# Reading an interface residue by residue: a three-helix minibinder on a Shewanella DUF2057 protein

## The starting design and how it sat

The target was a DUF2057 family protein from Shewanella, possibly one domain of it. The binder was a minibinder of 67 residues, folded as three helices.

Target sequence: MKNIFTKKTHHILGITFVICSQLYIGTASATTLKTSENLSVVSVNGRSIPSYEKIEVSTEKALIELKYRDNFDTNADDSGNWVTSNSLYLILPFESHKKYELITPTINTEEKARDFIKAPTIQLLVNGHPTGEYKLESQSELFTRMLIGTL

Starting binder sequence: DEEEEMEFLRELFREALEQAGFDNPEQIAFLMEQLEENMEEIFEEFAGPNAEEFEERLRRFRRRRRR

Predicted structure:
């Protein structure tokens, strides 16, 4: 009786320890990034992001590559009027364990989409709270701004 | 010489990345590769508007390289 009871108690404590360790793995919060549906993340710090993958950011600062893409049908099938940008870039600081969202303004016409692409500005939400507006830059605009800063 | 101008631009861009706070060597190396892919377009957009400062900096870079 004592040996059986002692063995069961020892194994129960060991099982509890393993279960607690595994629960930690499942509950680790990460810094995440989401966008409006008309805006997709192409890469983060140069690592390409598959469209089906959750976007997690592990660095305190990241270069985000984005593309704008939307379809504007007036009375036709889905084959019609795509508006697509070249790559757009944004450098953001990221705090641990926060949810970041990039939100386009309402763009419900092809004309508004083309105007947006000429000077794209988005809203940043952190944990659902608006924190500011940011200009998205072409690769040339970003690199030029950074190079001017060294002069 | 085009190759010299491109090497100078690489050096400036690496400095710019460090000033912006990118301190991960792998991240810097990747961004330098993206610069290489678009070097001519970036050079045209950067050097044109900043020609006097660019040329002065390029002359100093050339002198250092001749040593």
């Amino acid at each position: 009786m004592k040996n059986i009871f002692t063995k069961k108690t020892h194994h129960i404590l060991g099982i509890t320890f393993v279960i607690c360790s595994q629960l930690y793995i499942g509950t680790a919060s990460a810094t995440t990034l989401k966008t409006s549906e008309n805006l997709s993340v192409v890469s983060v710090n140069g690592r390409s992001i598959p469209s089906y993958e959750k976007i997690e950011v592990s660095t305190e600062k990241a270069l985000i590559e984005l593309k704008y893409r939307d379809n504007f049908d007036t009375n036709a099938d889905d084959s019609g009027n795509w508006v697509t940008s070249n790559s757009l870039y944004l450098i953001l600081p990221f705090e641990s364990h926060k949810k970041y969202e990039l939100i386009t303004p309402t763009i419900n016409t092809e004309e508004k989409a083309r105007d947006f692409i000429k000077a794209p500005t988005i809203q940043l939400l952190v944990n659902g709270h608006p924190t500011g507006e940011y200009k998205l830059e072409s690769q040339s605009e970003l690199f030029t701004r950074m190079l001017i800063g060294t002069l | 010489d085009e190759e010299e101008e491109m090497e100078f631009l690489r050096e400036l861009f690496r400095e710019a990345l460090e000033q912006a706070g990118f301190d991960n060597p792998e991240q810097i190396a990747f961004l330098m590769e993206q610069l290489e892919e678009n070097m001519e377009e970036i050079f045209e957009e950067f050097a044109g508007p900043n020609a006097e400062e660019f040329e002065e900096r390029l002359r100093r870079f050339r002198r250092r390289r001749r040593r």

The binder was rich in acidic residues along helices 1 and 2 and ended in a run of arginines, with greasy residues spaced between the charges. How it sat on the target was an open question: the model gave no placement that could be trusted. Structures and binding changes alike were computed, and no experiment has confirmed them.

Each step made one swap in the best design so far, the incumbent. A swap was kept only if the predictions favored it.

## Helix 2 and the target's N45 loop

The first step was F30->A, on helix 2. Predicted affinity rose, and A30 joined the incumbent. The starting design had no reliable pose, so what F30 had been doing is unknown. In the new model, A30 made only light contact with the target's N45 and G46. Perhaps a small residue suited a close approach to this loop better than a bulky ring.

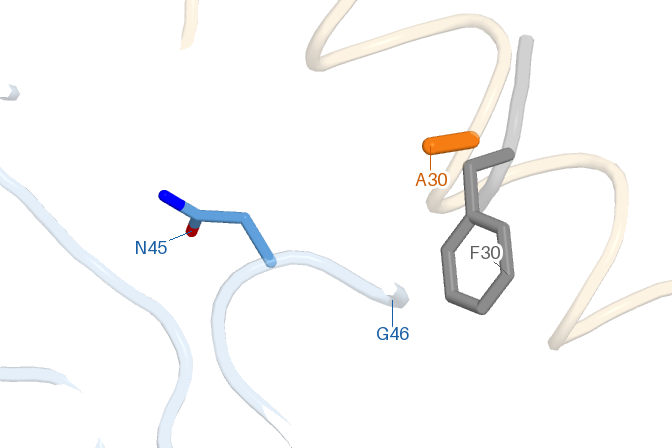
F30->A in close-up, with the old side chain gray, the new one orange, and the target's N45 and G46 blue. The close-ups each come from a single predicted structure, whose polar contacts are dashed; the text counts only contacts that most of the models share.

## Helices 1 and 3 at the target's C-terminal end

Next came R57->P, on helix 3. This swap was predicted to be damaging, and R57 stayed. The arginine side chain had hydrogen-bonded to the backbone of the target's T150. Proline cannot reach out in that way and tends to disturb helices, a likely reason for the drop, though the new pose was too uncertain to show it.

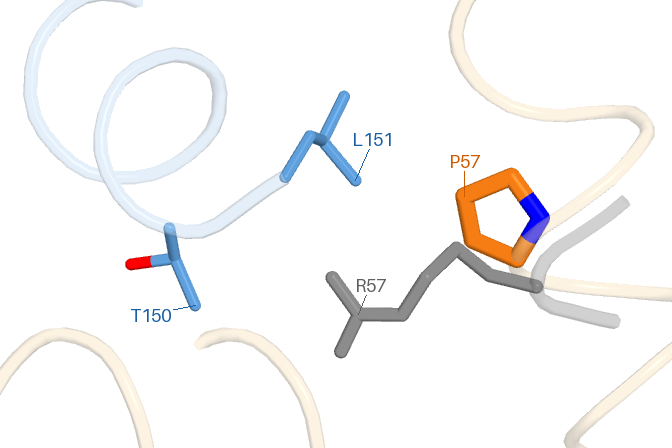
R57->P, shown with the target's T150 and L151.

The following step tried L12->F, on helix 1. It ranked lower than the incumbent, so L12 was kept. The leucine had only grazed the target's L147 and T150. The phenylalanine version gave no dependable pose, so the contacts cannot say why; the larger ring may simply have fitted poorly.

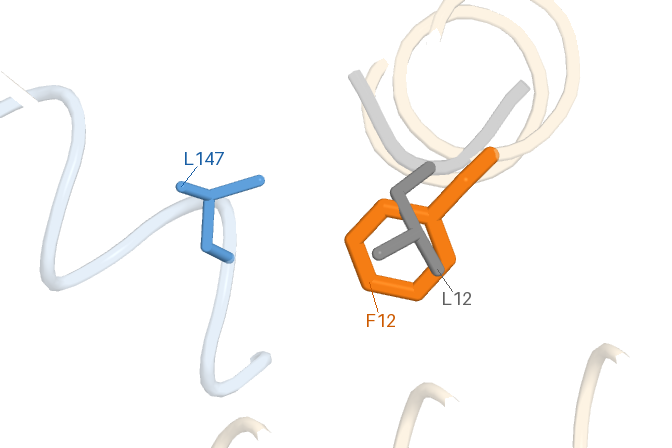
L12->F, shown with the target's L147.

## The middle of helix 2 and the end of helix 1

L35->E, on helix 2, was predicted to weaken binding, and the incumbent stood. L35 had rested against the target's Q139 and F143. Glutamate puts a negative charge where a greasy side chain had met an aromatic ring, probably a poor exchange. Its own pose could not be trusted.

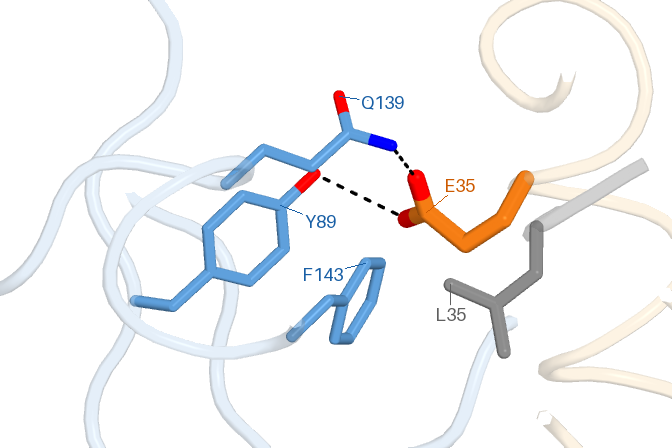
L35->E, shown with the target's Y89, Q139 and F143.

Then came E18->I, near the end of helix 1. Predicted affinity rose by a large margin, and I18 was carried forward. Yet neither side chain touched the target consistently. The change appeared elsewhere: L12 now packed against the target's L147 and L151, and F54 against I148, while A16, N50 and E53 gave up contacts with L147 or L151. Isoleucine may have helped the binder's own packing, but the contacts do not prove it.

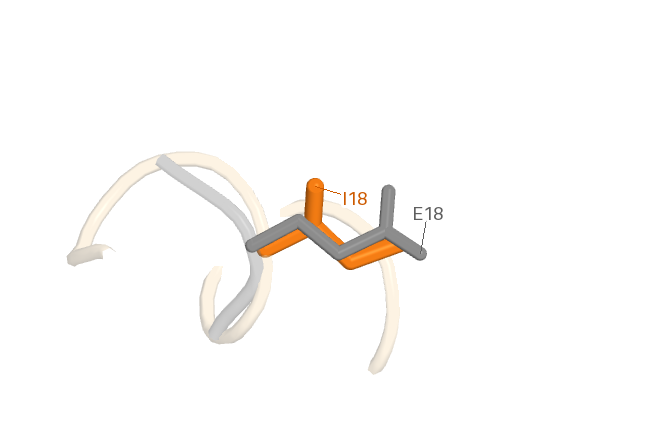
E18->I, where no target residue lies close enough to be drawn.

## Around the target's T150 and F143

With I18 in place, Q19->L was tried on helix 1. It was predicted to be strongly damaging and was dropped. Both side chains packed against the target's T150, so the local contact survived. Around it, L12 lost L151, F54 lost I148 and R57 lost L151, while A20 gained M146 and E53 gained L151. A greasy side chain in a polar one's place may have unsettled the fit.

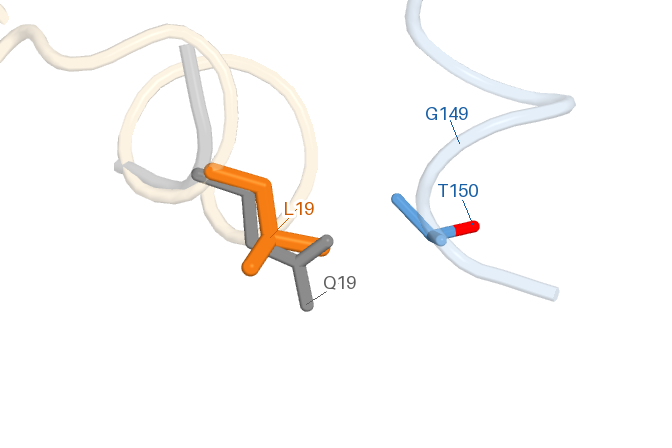
Q19->L, shown with the target's G149 and T150.

The next step returned to helix 2 with L35->V. The modelled interface deteriorated badly, and L35 remained. Valine still met the target's F143 but no longer Q139. Contacts from E15 to T150, F46 to L151 and F54 to I148 also went, against one gain, I42 on F143. Valine is shorter than leucine, and that lost reach probably mattered.

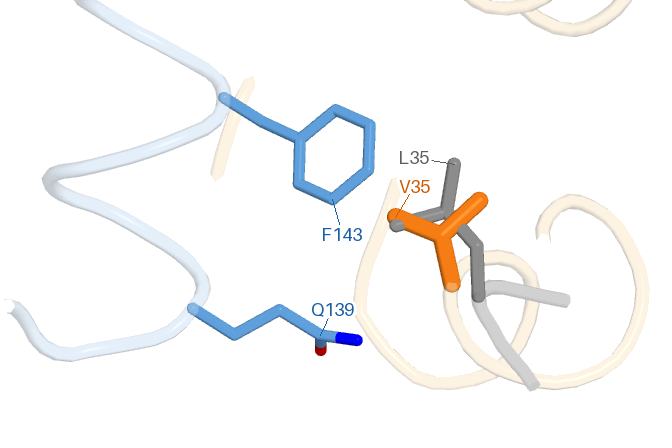
L35->V, shown with the target's Q139 and F143.

Q19->T followed, back on helix 1. Predicted affinity was essentially unchanged, and the incumbent kept its glutamine. The threonine lay more lightly on the target, brushing G149 and T150. Losing some contact here seemed to cost little while the side chain stayed polar.

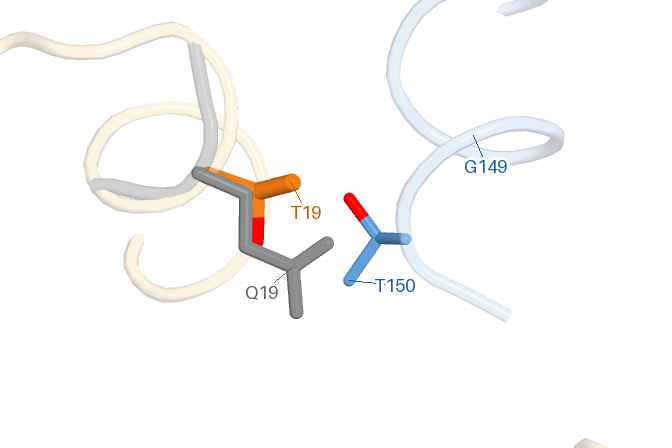
Q19->T, shown with the target's G149 and T150.

## Helix 3 at L151, helix 2 at N45

L58->Q, on helix 3, was predicted to be tolerated, with no real change in rank, so L58 stayed. The leucine had packed on the target's L151; the glutamine held no lasting contact. L12, E15 and F54 each lost a contact too, but Q19 gained a hydrogen bond to the backbone of G149, I42 reached F143 and E53 reached L151. These gains may have offset the losses.

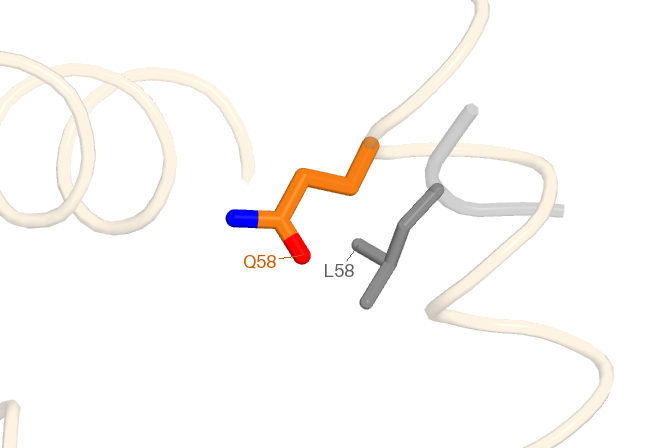
L58->Q, with the old binder laid onto the new pose and no target residue close enough to be drawn.

On helix 2, Q27->L was predicted to weaken binding severely, and Q27 was retained. The glutamine side chain had hydrogen-bonded to the target's N45 and to the backbone of K61. Leucine still packed on N45 but could form neither bond, the likeliest reason for the fall. A new contact between A20 and M146 did not make up for it.

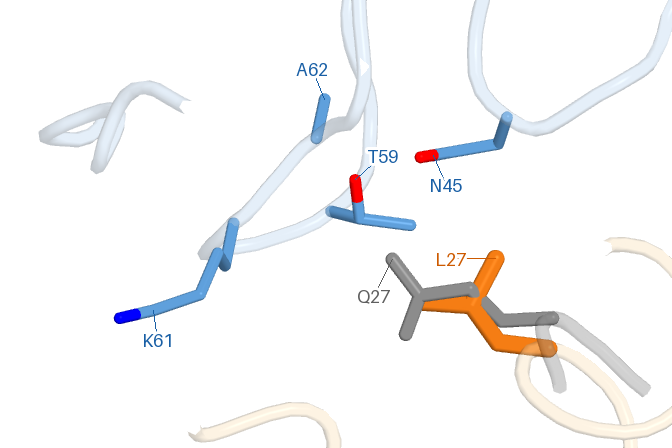
Q27->L, shown with the target's N45, T59, K61 and A62.

R57->M took the talk back to helix 3. It ranked level with the incumbent, which was left as it was. R57 had been packing on the target's L151; methionine packed on both L147 and L151. L12, E15 and F46 each lost a contact, while E53 gained one. Methionine is also long and flexible, which may be why it could stand in for arginine.

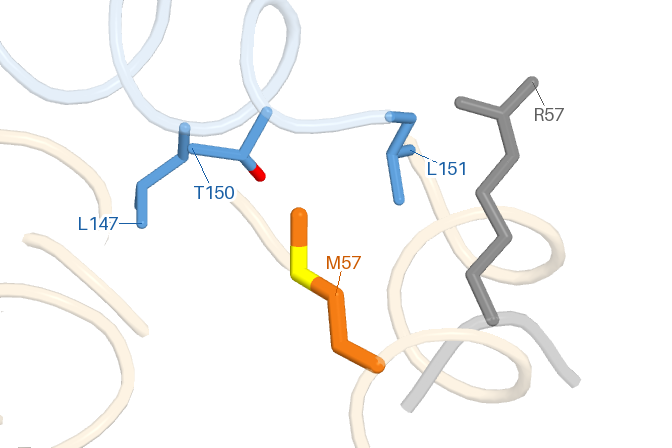
R57->M, with the old binder laid onto the new pose and the target's L147, T150 and L151 drawn.

## T150 once more, and the I148 to L151 patch

Q19->R, on helix 1, made no appreciable difference to predicted affinity, and Q19 stayed. Arginine packed on the target's T150 just as glutamine had. Both are polar, and the added positive charge seemed neither to help nor to hurt.

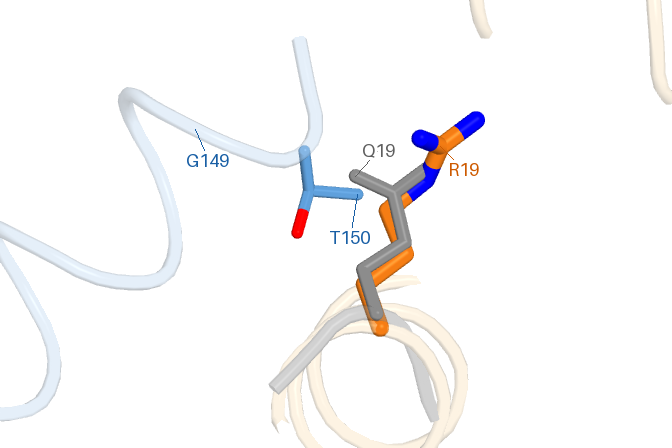
Q19->R, shown with the target's G149 and T150.

Next was F46->L, on helix 2. It ranked far lower, and F46 was kept. The phenylalanine had spanned four target residues: T144, L147, I148 and L151. Leucine reached only T144 and I148. Three other contacts also disappeared: L17 on F143, a hydrogen bond from Q34 to S43, and L35 on Q139. Leucine is smaller and lacks the ring, so it probably covered too little of this patch.

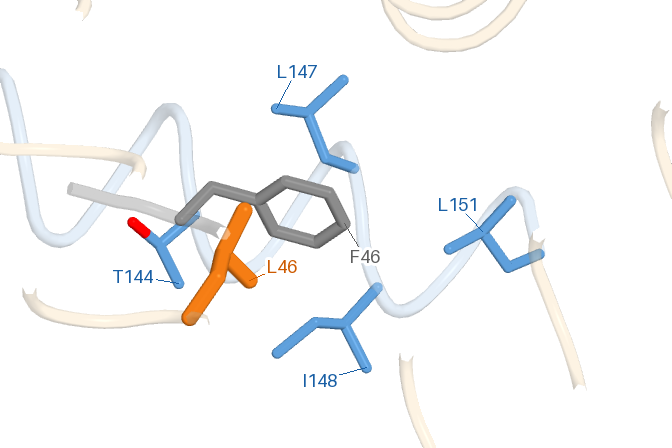
F46->L, shown with the target's T144, L147, I148 and L151.

R57->N, on helix 3, was predicted to be damaging, so the arginine held its place. Asparagine kept its packing on the target's L151 and even added a side-chain hydrogen bond to that residue's backbone, while F54 came away from I148. The extra bond did not rescue it. The shorter side chain may be the reason.

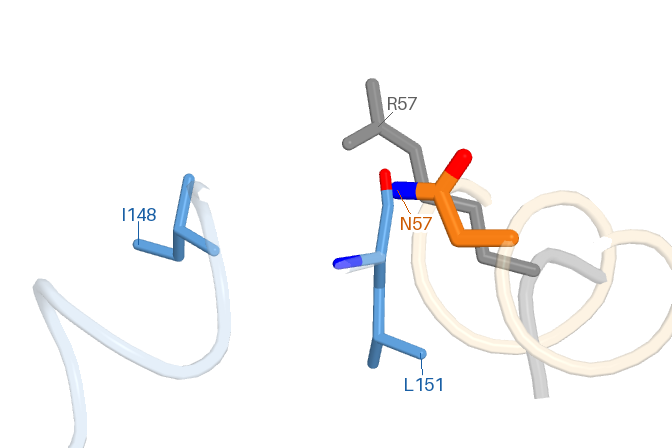
R57->N, shown with the target's I148 and L151.

A47->L, at the end of helix 2, lowered predicted affinity, and A47 remained. Neither residue had a stable contact with the target. The surroundings shifted instead: L12 and F46 left L151 and E15 left T150, while A16, E53 and R57 picked up contacts. The extra bulk may have nudged the helices, though that is only a guess.

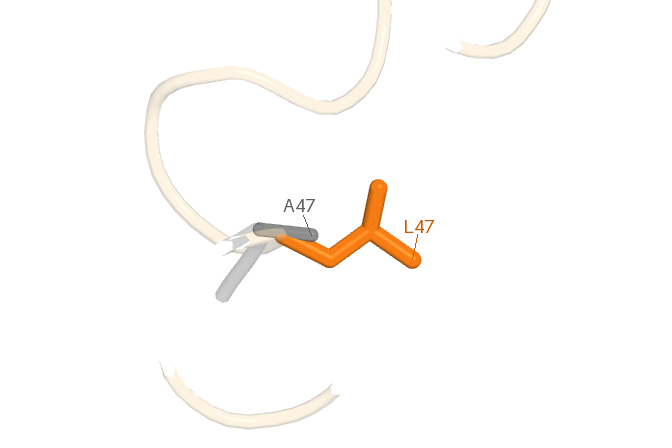
A47->L, where no target residue lies close enough to be drawn.

## From S140 to K61, and L151 again

I42->E, on helix 2, was predicted to weaken binding greatly, and the incumbent survived. This one is instructive, because glutamate made more local contacts: it kept the target's Q139 and S140, added F143, and hydrogen-bonded to S140. Meanwhile L12, F13 and E15 lost contacts with L151, L147 and T150. A charge beside greasy neighbors may cost more than one hydrogen bond returns.

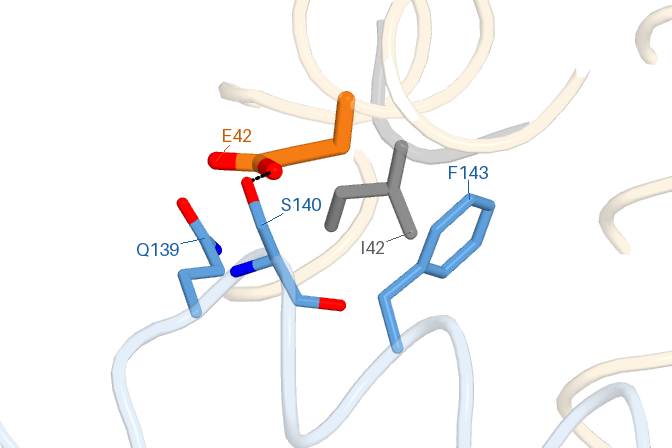
I42->E, shown with the target's Q139, S140 and F143.

A20->N, at the end of helix 1, was predicted to be advantageous, and N20 entered the incumbent. The binder's backbone at this position hydrogen-bonded to the target's K61 before and after. What the asparagine side chain added was packing on M146, a plausible source of the gain.

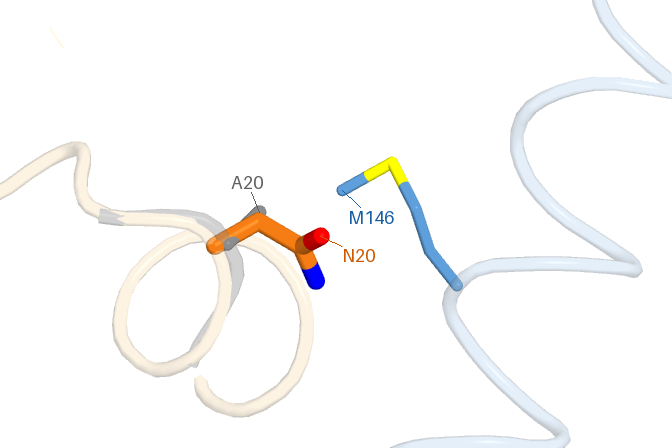
A20->N, shown with the target's M146.

Then came R57->A, on helix 3. It ranked lower, and R57 stayed. Alanine barely reached the target's L151, and L58 and F61 lost their packing on L151 as well, while N50 gained I148. The small side chain probably left this end of the interface thinly covered.

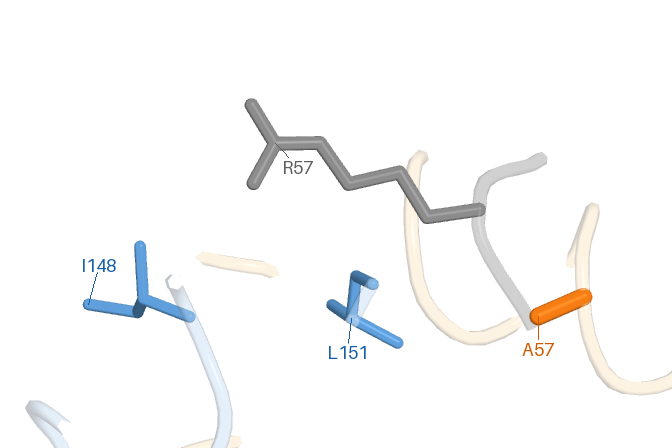
R57->A, shown with the target's I148 and L151.

## The best design

That was the last step. The best design carried F30->A, E18->I and A20->N, and it ranked far above the start in the predictions.

Final binder sequence: DEEEEMEFLRELFREALIQNGFDNPEQIAALMEQLEENMEEIFEEFAGPNAEEFEERLRRFRRRRRR

Its modelled interface was a confident one. F22 packed among the target's K61, A62, L63 and I91, and E26 formed a salt bridge with R47. Q34 hydrogen-bonded to S43 and E65, N38 to Q139, and E45 to S140.

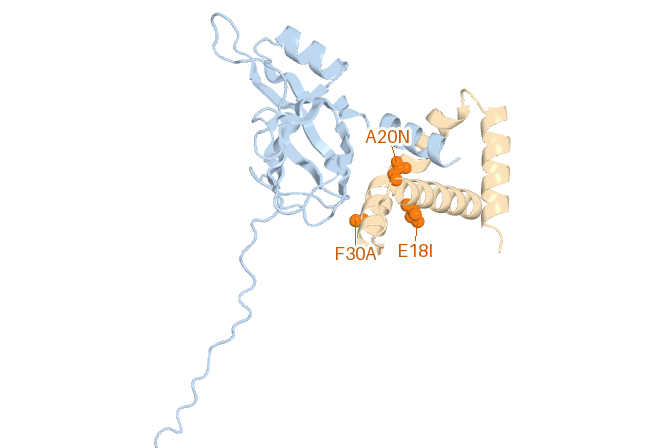
The whole final complex, with the target pale blue, the binder pale orange, and the side chains that differ from the start as orange spheres.

## What this target wants from a binder

The predictions favored a greasy core against the target's C-terminal helix and tail. F46 carried much of it and needed its full aromatic size. L35 needed a greasy side chain of leucine's length, since both glutamate and valine ranked lower. I42 did not accept a charge, and L12 was preferred to phenylalanine.

At the other edge, near N45 and K61, they favored polar partners. Q27 needed its hydrogen-bonding side chain, and N20 was preferred to alanine. Position 30 was better small, though with no reliable starting pose the reason stays uncertain.

Position 19 accepted glutamine, threonine or arginine but not leucine. Position 57 wanted length: arginine and methionine ranked level, while alanine, asparagine and proline fell behind. L58 could become glutamine at little predicted cost.

Two positions mattered without touching the target: 18 favored isoleucine over glutamate, and 47 favored alanine over leucine. So the things to avoid are charge within the greasy patch, grease in place of Q19 or Q27, trimmed side chains at 35, 46 and 57, and the assumption that one more local contact means stronger predicted binding.